Q: The target is 4-diphosphocytidyl-2-C-methyl-D-erythritol kinase from Actinomycetes, possibly just one domain: MSEAKNSTPSDRDVLDGTGRHPDEWFAFLDIAGASKWQHPQIVGWFATNADHLSNDWAESLAVRYEAARGMTVSE

The starting antibody Fv is: VH: QITLKESGPTLVKPTQTLTLTCTFSGFSLSSPHMKASWIRQPPGKALEWLASIYGNDRKDYNPSLKSRLTVTKDTSKNQVVLTMTNMDPVDTATYYCARMKMFRVDYWGQGTLVTVSS VL: DIQMTQSPSSLSTSVGDRVTITCRASQDISNNLAWYQQKPGKAPKLLIYDAYRLQSGVASRFSGSGSGTDFTFTISSLQPEDVATYFCQQIYTIHITFGQGTKLEIK

Backbone model:
Amino acid sequence: MSEAKNSTPSDRDVLDGTGRHPDEWFAFLDIAGASKWQHPQIVGWFATNADHLSNDWAESLAVRYEAARGMTVSE
Amino acid sequence: QITLKESGPTLVKPTQTLTLTCTFSGFSLSSPHMKASWIRQPPGKALEWLASIYGNDRKDYNPSLKSRLTVTKDTSKNQVVLTMTNMDPVDTATYYCARMKMFRVDYWGQGTLVTVSS
Amino acid sequence: DIQMTQSPSSLSTSVGDRVTITCRASQDISNNLAWYQQKPGKAPKLLIYDAYRLQSGVASRFSGSGSGTDFTFTISSLQPEDVATYFCQQIYTIHITFGQGTKLEIK
């Protein structure tokens, strides 16, 4: 289990690490209806649709999406 | 093993309504992440996207055909249904259902040829 | 809508040759491009997605490159079983569009 005190990845870090800009990922999440989902469903969307991404990337992008959309974070 | 199978009539008369059903095996349409599409191919011609349906029941249609198309899903039967009204001989094609991932088709049905003639 | 234009429309070449097929999008689609193989009377088969990612179970002689508007599909050494029509496909927006296809034959 990684114990990371990491800075939030930059837009460039996301592009380099995932192959897409965060805004592109978020546009597809919006189309899928992810703004109505809980966190596990958002992470699950990456596992289903972008299975080349690590779970760490999927979690990071999910958290960032939630923040960008003003979503209530579940514990 | 994921499979998709199209079913419906193979011969339709002009002006009739076509209804095609795609039955999924090995994959649940109850998933909120699902996306399925209908795509057709006239004999010897390019593929043409018709409609998509998502887990949240969003539906997207090819704009040139939108007035003639309806796509629905029945999660209890694990089926996606396409309805296309006012069929014409130019609509003769092989009709495929497809399971989509975000940017690609990862599973195609075998296809069903629908012929529209008098 | 985004139009996809493939080149060439047909190609005849020999076993062992390198094959190159191109696809051009009418606007920037980033890397949102897939390549499919279709044999007569069969459904298409996904080979490449995200412009360059090889689908699981697909032979390594197939590859893709490009971003933006210009994309290339390559078969490094043509095999007899590669005789087929090849299509590109985009889904950068809601609407899906396909290229016209490239028919590949062996001399």
């Amino acid at each position: 289990m990684s114990e990371a005190k990491n800075s939030t990845p930059s837009d460039r870090d996301v592009l380099d690490g995932t192959g897409r800009h965060p805004d592109e990922w978020f546009a597809f999440l919006d189309i899928a209806g992810a703004s109505k989902w809980q966190h596990p469903q958002i992470v699950g969307w990456f596992a289903t649709n972008a299975d080349h991404l690590s779970n760490d990337w999927a979690e990071s992008l999910a958290v960032r999406y939630e923040a960008a959309r003003g979503m209530t974070v579940s514990e | 093993q994921i499979t998709l199978k199209e079913s419906g009539p193979t011969l339709v008369k002009p002006t009739q309504t076509l209804t095609l059903t795609c039955t999924f095996s090995g994959f649940s349409l109850s998933s909120p992440h699902m996306k399925a599409s209908w795509i057709r191919q006239p004999p010897g011609k390019a593929l043409e996207w018709l409609a998509s349906i998502y887990g949240n029941d969003r539906k997207d249609y090819n704009p040139s055909l939108k007035s003639r198309l309806t796509v629905t899903k029945d999660t209890s039967k694990n089926q996606v249904v396409l309805t296309m009204t006012n069929m014409d001989p130019v609509d003769t094609a092989t009709y495929y259902c497809a399971r989509m991932k975000m940017f690609r088709v990862d599973y195609w049905g075998q296809g069903t040829l629908v012929t529209v003639s008098s | 809508d985004i139009q996809m234009t493939q080149s060439p429309s047909s190609l005849s070449t020999s076993v062992g040759d390198r094959v190159t097929i191109t696809c051009r999008a009418s606007q920037d689609i980033s890397n949102n491009l897939a390549w499919y193989q279709q044999k007569p009377g069969k459904a298409p088969k996904l080979l490449i997605y995200d412009a360059y990612r090889l689908q699981s179970g697909v032979a390594s002689r197939f590859s893709g490159s490009g971003s933006g508007t210009d994309f290339t599909f390559t078969i490094s050494s043509l095999q007899p079983e590669d005789v087929a029509t090849y299509f590109c496909q985009q889904i950068y927006t809601i609407h899906i569009t396909f290229g016209q296809g490239t028919k590949l034959e062996i001399k």

A: Every structure and binding effect here is a computed prediction, not a measurement.

Q: Step 1 is H:Tyr54→Phe with L:Arg53→Lys, where H: and L: mark the binder's heavy and light chains, each numbered sequentially. Where does it land relative to the reference, our best design so far?

A: Far below it in predicted binding. H:Phe54 still rests against target Ile31, but L:Lys53 loses arginine's hydrogen bond to target His52 and only grazes it. Contacts around target Arg20 also rearrange: it gains light-chain backbone hydrogen bonds but loses its salt bridge with L:Asp50. Either swap could be responsible.

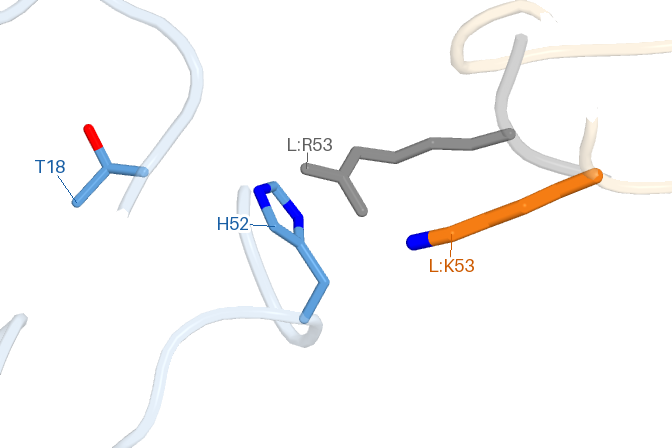
L:Arg53→Lys beside target Thr18 and His52, with the old side chain gray, the new one orange and target residues blue. Here and below, any dashes link polar atoms that lie close in one sampled model; the description keeps to bonds found in a majority of the models.

Q: Does step 2, H:Tyr54→Val with L:Arg53→Tyr, cost us any binding?

A: Yes, the predicted loss is large. The original residues lie against target Ile31 and His52, respectively, but the variant cannot be placed reliably on the target, so there are no new contacts to explain the result.

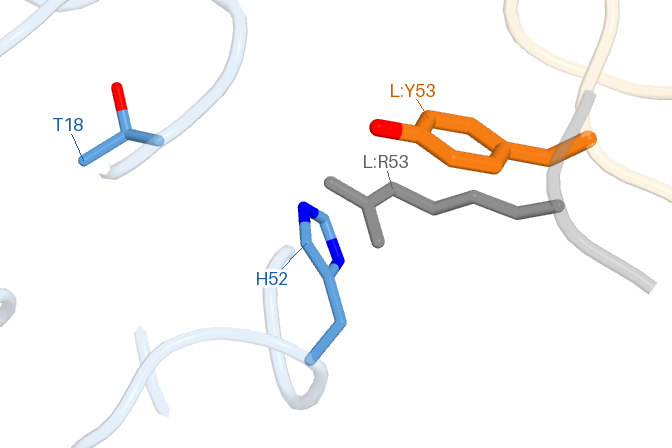
L:Arg53→Tyr with target Thr18 and His52.

Q: True or false: step 3, H:Met102→Leu, would cost the binder some binding.

A: False; predicted binding is about the same, and the starting design remains the reference. In this CDR-H3 position, leucine meets target Trp25, Phe28, Trp45 and Asn49 as methionine does, though its backbone no longer hydrogen-bonds to that asparagine. The largely aromatic patch seems to accept either hydrophobic side chain.

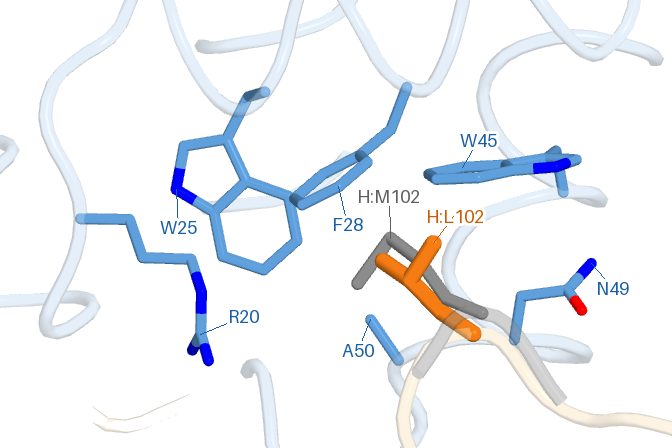
H:Met102→Leu among target Trp25, Phe28, Trp45 and Asn49.

Q: With H:His33→Tyr and L:Asn32→Arg in step 4, does the binder hold on as well as before?

A: Yes, it is predicted to hold on better, and this becomes the reference. In CDR-H1, H:Tyr33 keeps histidine's packing against target Trp37, Gly44, Trp45 and Thr48. It also retains a hydrogen bond to the backbone of target Gln41 and now packs there too.

In CDR-L1, L:Arg32 trades a hydrogen bond to target Arg20 for one to the backbone of target Gly19 and a salt bridge with target Glu24. These may offset lying against the like-charged target Arg20, though this step cannot divide the credit between the swaps.

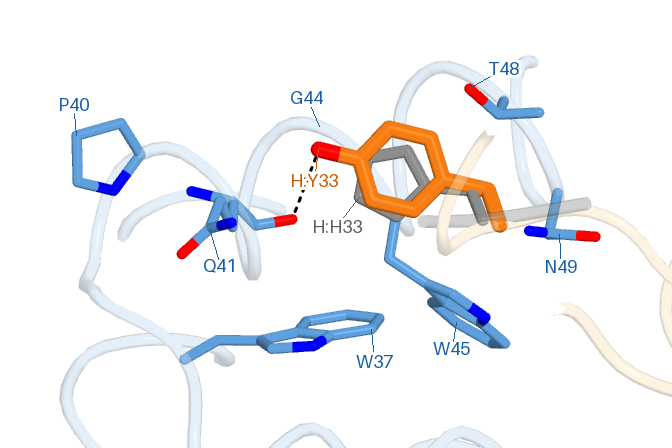
H:His33→Tyr with target Trp37, Gln41, Gly44, Trp45 and Thr48.

Q: Where does step 5, H:Pro32→Met with H:Asn56→Ile, land relative to the reference?

A: Far below it, by prediction, and with no dependable pose. In the reference, H:Pro32 sits against target Trp37, while H:Asn56 hydrogen-bonds to the backbone of target Ile31 and Ala32. Isoleucine's side chain cannot make those bonds, and proline may help shape its loop, but both explanations are conjecture.

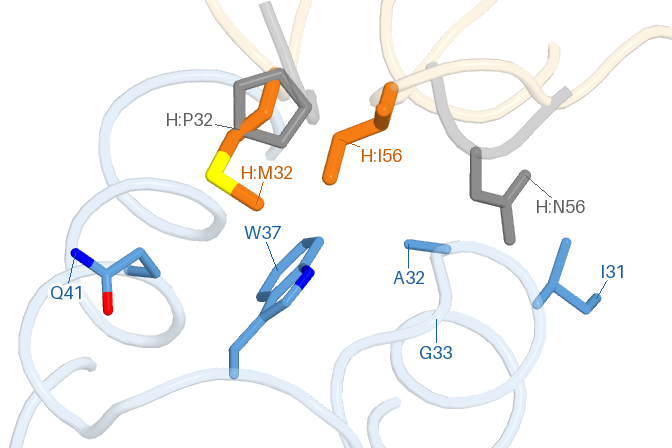
H:Pro32→Met and H:Asn56→Ile near target Ile31, Ala32 and Trp37.

Q: Does step 6, H:Arg104→Tyr with L:Ile91→Thr, cost us anything?

A: No, it gains predicted binding, and both swaps enter the reference. The contacts do not show why. H:Arg104 only brushes target Asn49 and Asp51, the tyrosine brushes just the former, and neither L:Ile91 nor L:Thr91 touches the target consistently.

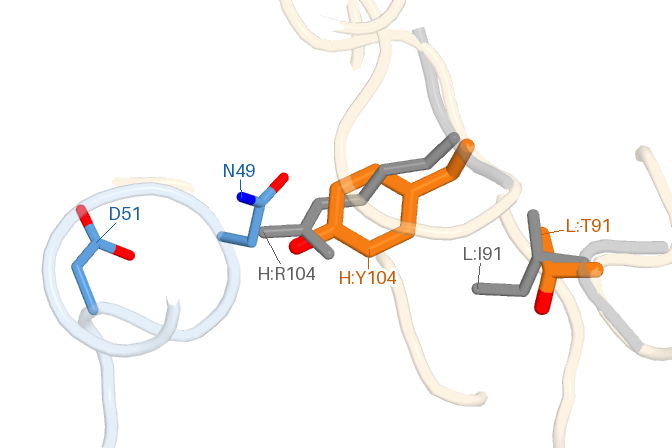
H:Arg104→Tyr and L:Ile91→Thr with target Asn49 and Asp51.

Q: True or false: step 7, H:Tyr33→Phe, would weaken binding.

A: False; modelled binding is retained, and the reference keeps tyrosine. Phenylalanine loses the hydrogen bond to the backbone of target Gln41 but covers the same residues. That suggests the ring matters more here than the hydroxyl.

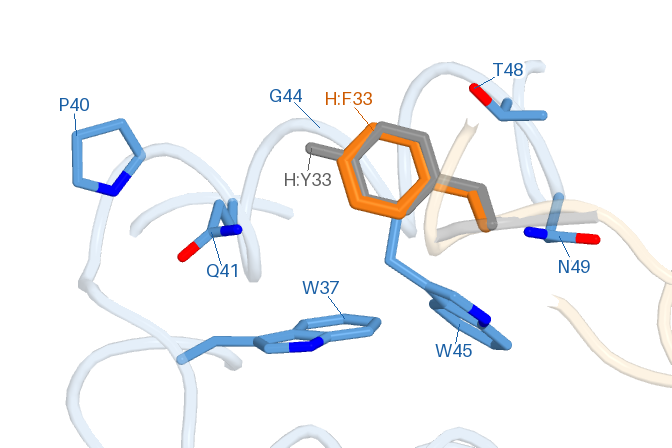
H:Tyr33→Phe with target Trp37, Gln41, Trp45 and Thr48.

Q: Step 8 is H:Arg58→Ile. Does this variant hold onto the target as well as before?

A: No, its predicted hold is much weaker. H:Arg58, in CDR-H2, lies against target Ile31, whereas isoleucine scarcely reaches target Asp30, Ile31 and Gly33. The binder shifts, H:Asn56 loses its bond to the backbone of target Ile31, and H:Lys101 loses its salt bridge with target Asp51. Arginine's reach may help seat the whole interface.

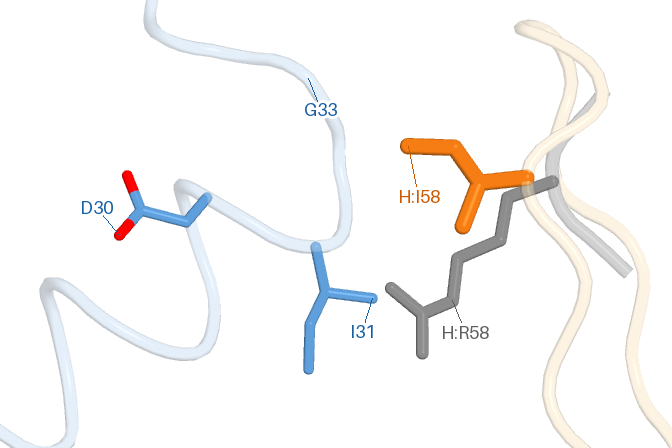
H:Arg58→Ile near target Asp30, Ile31 and Gly33.

Q: Where does step 9 land, with H:Met102→Leu and L:Arg32→Asn?

A: Below the reference in computed binding. H:Leu102 keeps the aromatic contacts and adds target Asn49. L:Asn32 recovers its hydrogen bond to target Arg20 but gives up arginine's links to target Gly19 and Glu24. Since leucine alone makes little difference in step 3, the light-chain reversal is the likelier cause.

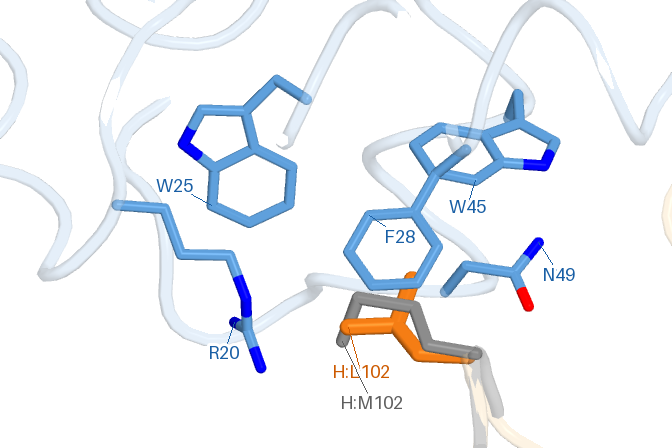
H:Met102→Leu with target Arg20, Trp25, Phe28, Trp45 and Asn49.

Q: Is there any binding cost to step 10, H:Tyr104→Phe?

A: No cost is predicted; binding holds, and the reference is unchanged. Tyrosine's faint contact with target Asn49 disappears, and phenylalanine finds no lasting partner. The hydroxyl appears dispensable here.

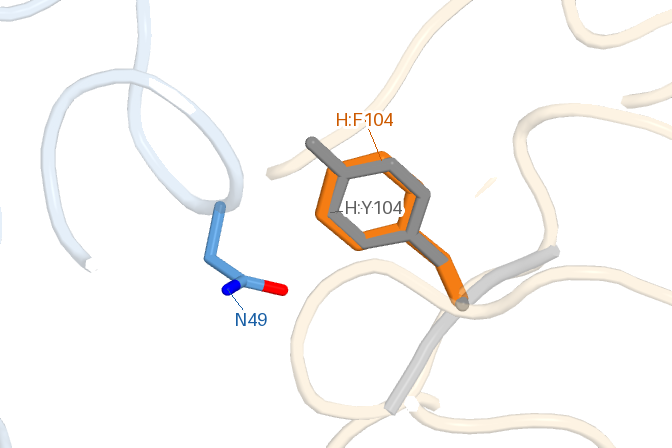
H:Tyr104→Phe with target Asn49.

Q: True or false: step 11, L:Asp50→Thr with L:Arg53→Tyr, would give up some binding.

A: True, predicted binding is lost. Within CDR-L2, L:Tyr53 still leans on target His52, but neutral L:Thr50 cannot replace aspartate's salt bridge with target Arg20. The missing charge pair is a plausible cause, although the swaps come together and several heavy-chain contacts change too.

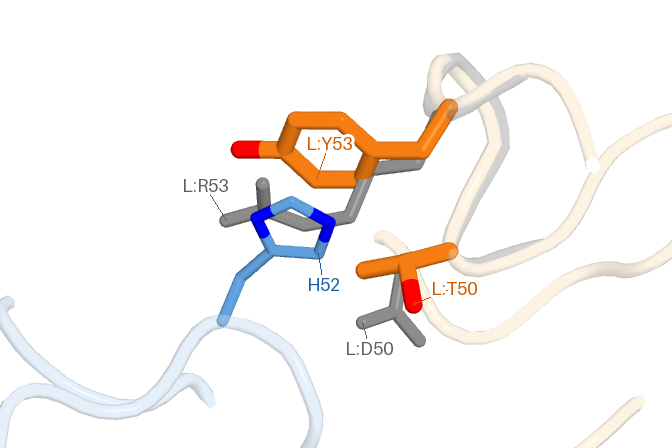
L:Asp50→Thr and L:Arg53→Tyr with target His52, the old binder laid onto the new pose.

Q: After H:Phe103→Arg in step 12, does the binder hold on as well?

A: Yes, and even better according to the prediction, so this is the new reference. Both side chains lie against target Phe28, and neighboring H:Met102 gains contact with target Asn49. Arginine's long chain and flat, charged tip can suit an aromatic partner, but such similar contacts leave the reason for the gain uncertain.

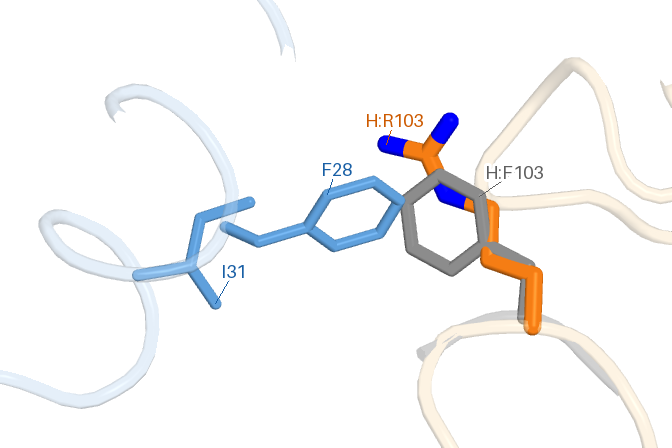
H:Phe103→Arg beside target Phe28 and Ile31.

Q: Where does step 13, L:Arg32→Lys with L:Asp50→Ser, stand against that reference?

A: Far below it in modelled binding. L:Lys32 keeps the bond to the backbone of target Gly19 and stays near the positive target Arg20, but loses the salt bridge with target Glu24. L:Ser50 drops the bridge to target Arg20. The pair probably leaves repulsion in place while removing the attractions that offset it.

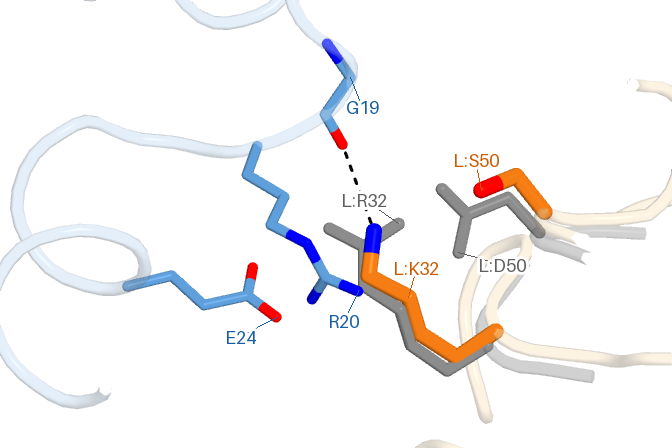
L:Arg32→Lys and L:Asp50→Ser with target Gly19, Arg20 and Glu24.

Q: Step 14 makes H:Met102→Leu on the current reference. Does it cost anything here?

A: No, expected binding is about level, and the reference keeps methionine. Leucine loses contact with target Arg20 but preserves those with target Trp25, Phe28, Trp45 and Asn49. Covering that patch again seems more important than which of the two residues does it.

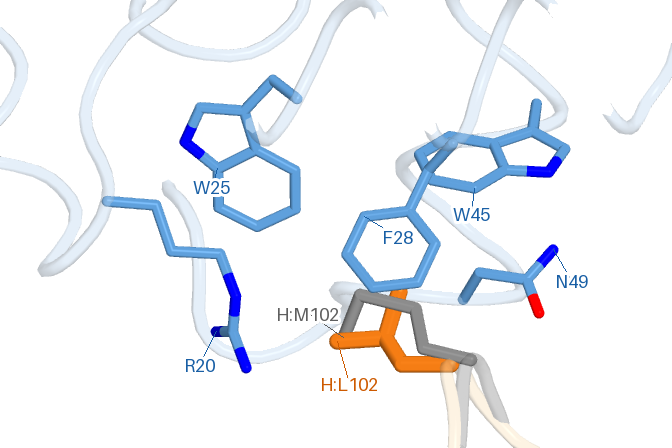
H:Met102→Leu amid target Arg20, Trp25, Phe28, Trp45 and Asn49.

Q: True or false: step 15, H:Pro32→Phe with H:Asn56→His, would cost some binding.

A: True, and the computed loss is large. H:Phe32 keeps contact with target Trp37 and adds target Gln41. H:His56 still bonds to the backbone of target Ala32 and now touches target Trp37, but loses the bond to target Ile31. The extra packing may not make up for that bond or for proline's rigidity; neither swap is isolated.

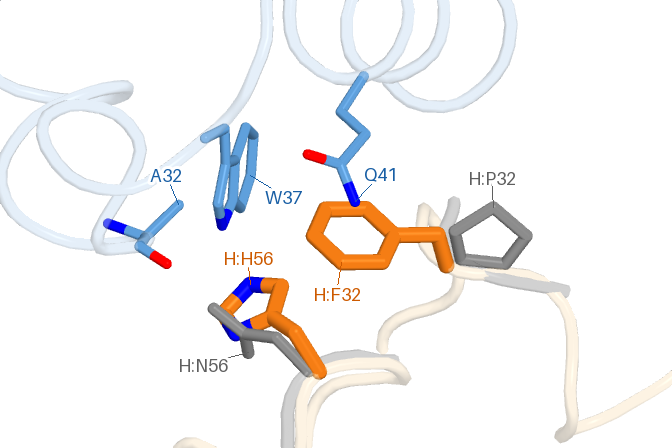
H:Pro32→Phe and H:Asn56→His with target Ala32, Trp37 and Gln41, the old binder laid onto the new pose.

Q: Step 16 pairs H:Arg103→Ser with L:Arg32→Phe. Is the hold as good as before?

A: No, it is predicted to be far weaker. The short H:Ser103 hardly reaches target Phe28, where arginine rests. L:Phe32 lies against target Arg20 and Glu24 but supplies neither the salt bridge nor the hydrogen bond to target Gly19. Lost packing and lost polar contacts could both contribute.

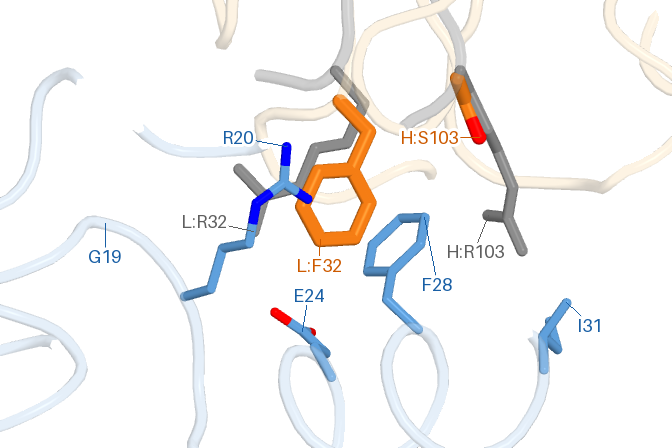
H:Arg103→Ser and L:Arg32→Phe with target Gly19, Arg20, Glu24 and Phe28.

Q: Where does step 17, H:Tyr33→Phe with H:Tyr54→Val, land?

A: Far below the reference in predicted binding. H:Phe33 keeps its packing and loses the bond to target Gln41, just as in step 7, where the swap is tolerated. That points toward H:Val54, which only skims target Ile31 and Ala32 and is probably too short to replace tyrosine's contact with the isoleucine.

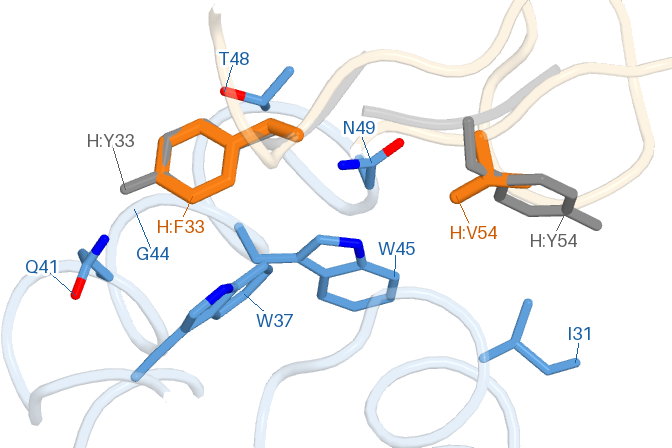
H:Tyr33→Phe and H:Tyr54→Val with target Ile31, Trp37, Gln41 and Trp45.

Q: Which design is best overall?

A: The one from step 12, carrying H:His33→Tyr, H:Phe103→Arg, H:Arg104→Tyr, L:Asn32→Arg and L:Ile91→Thr. It is predicted to bind far better than the start, and its interface is modelled with confidence.

Its sequence is: VH: QITLKESGPTLVKPTQTLTLTCTFSGFSLSSPYMKASWIRQPPGKALEWLASIYGNDRKDYNPSLKSRLTVTKDTSKNQVVLTMTNMDPVDTATYYCARMKMRYVDYWGQGTLVTVSS VL: DIQMTQSPSSLSTSVGDRVTITCRASQDISNRLAWYQQKPGKAPKLLIYDAYRLQSGVASRFSGSGSGTDFTFTISSLQPEDVATYFCQQTYTIHITFGQGTKLEIK

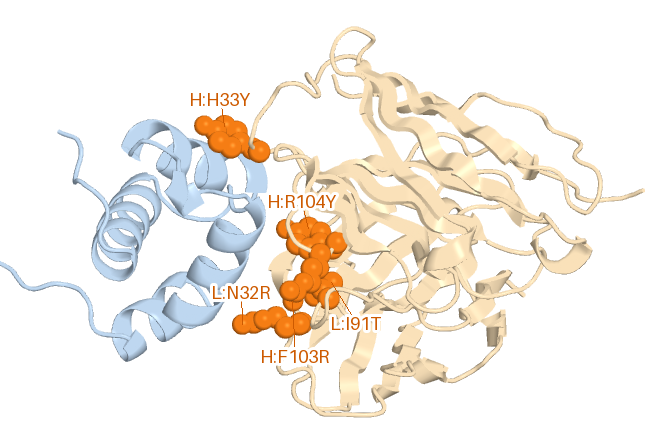
The whole final complex, with the target pale blue, the binder pale orange and side chains that differ from the start as orange spheres.

Q: What does this target want from a binder?

A: The predictions favor covering its aromatic helical surface. That means H:Tyr33 or phenylalanine against target Trp37 and Trp45, and H:Met102 or leucine against target Trp25, Phe28 and Trp45. Beside target Phe28, H:Arg103 does better than phenylalanine. H:Tyr104 and L:Thr91 help as a pair for unclear reasons, and phenylalanine can replace that tyrosine.

They also favor matched charges: L:Arg32 with target Glu24, L:Asp50 with target Arg20, and perhaps H:Lys101, never itself swapped, with target Asp51. Around target Ile31 and Ala32, they favor the long H:Arg58 and, on evidence from paired swaps only, the aromatic H:Tyr54 and hydrogen-bonding H:Asn56. The same caution applies to keeping H:Pro32 against target Trp37 and L:Arg53 against target His52.

The predictions argue against shortening the side chains that reach target Ile31, removing the light-chain salt bridges, or replacing H:Pro32 and H:Asn56 together with bulkier residues, even when those add contacts.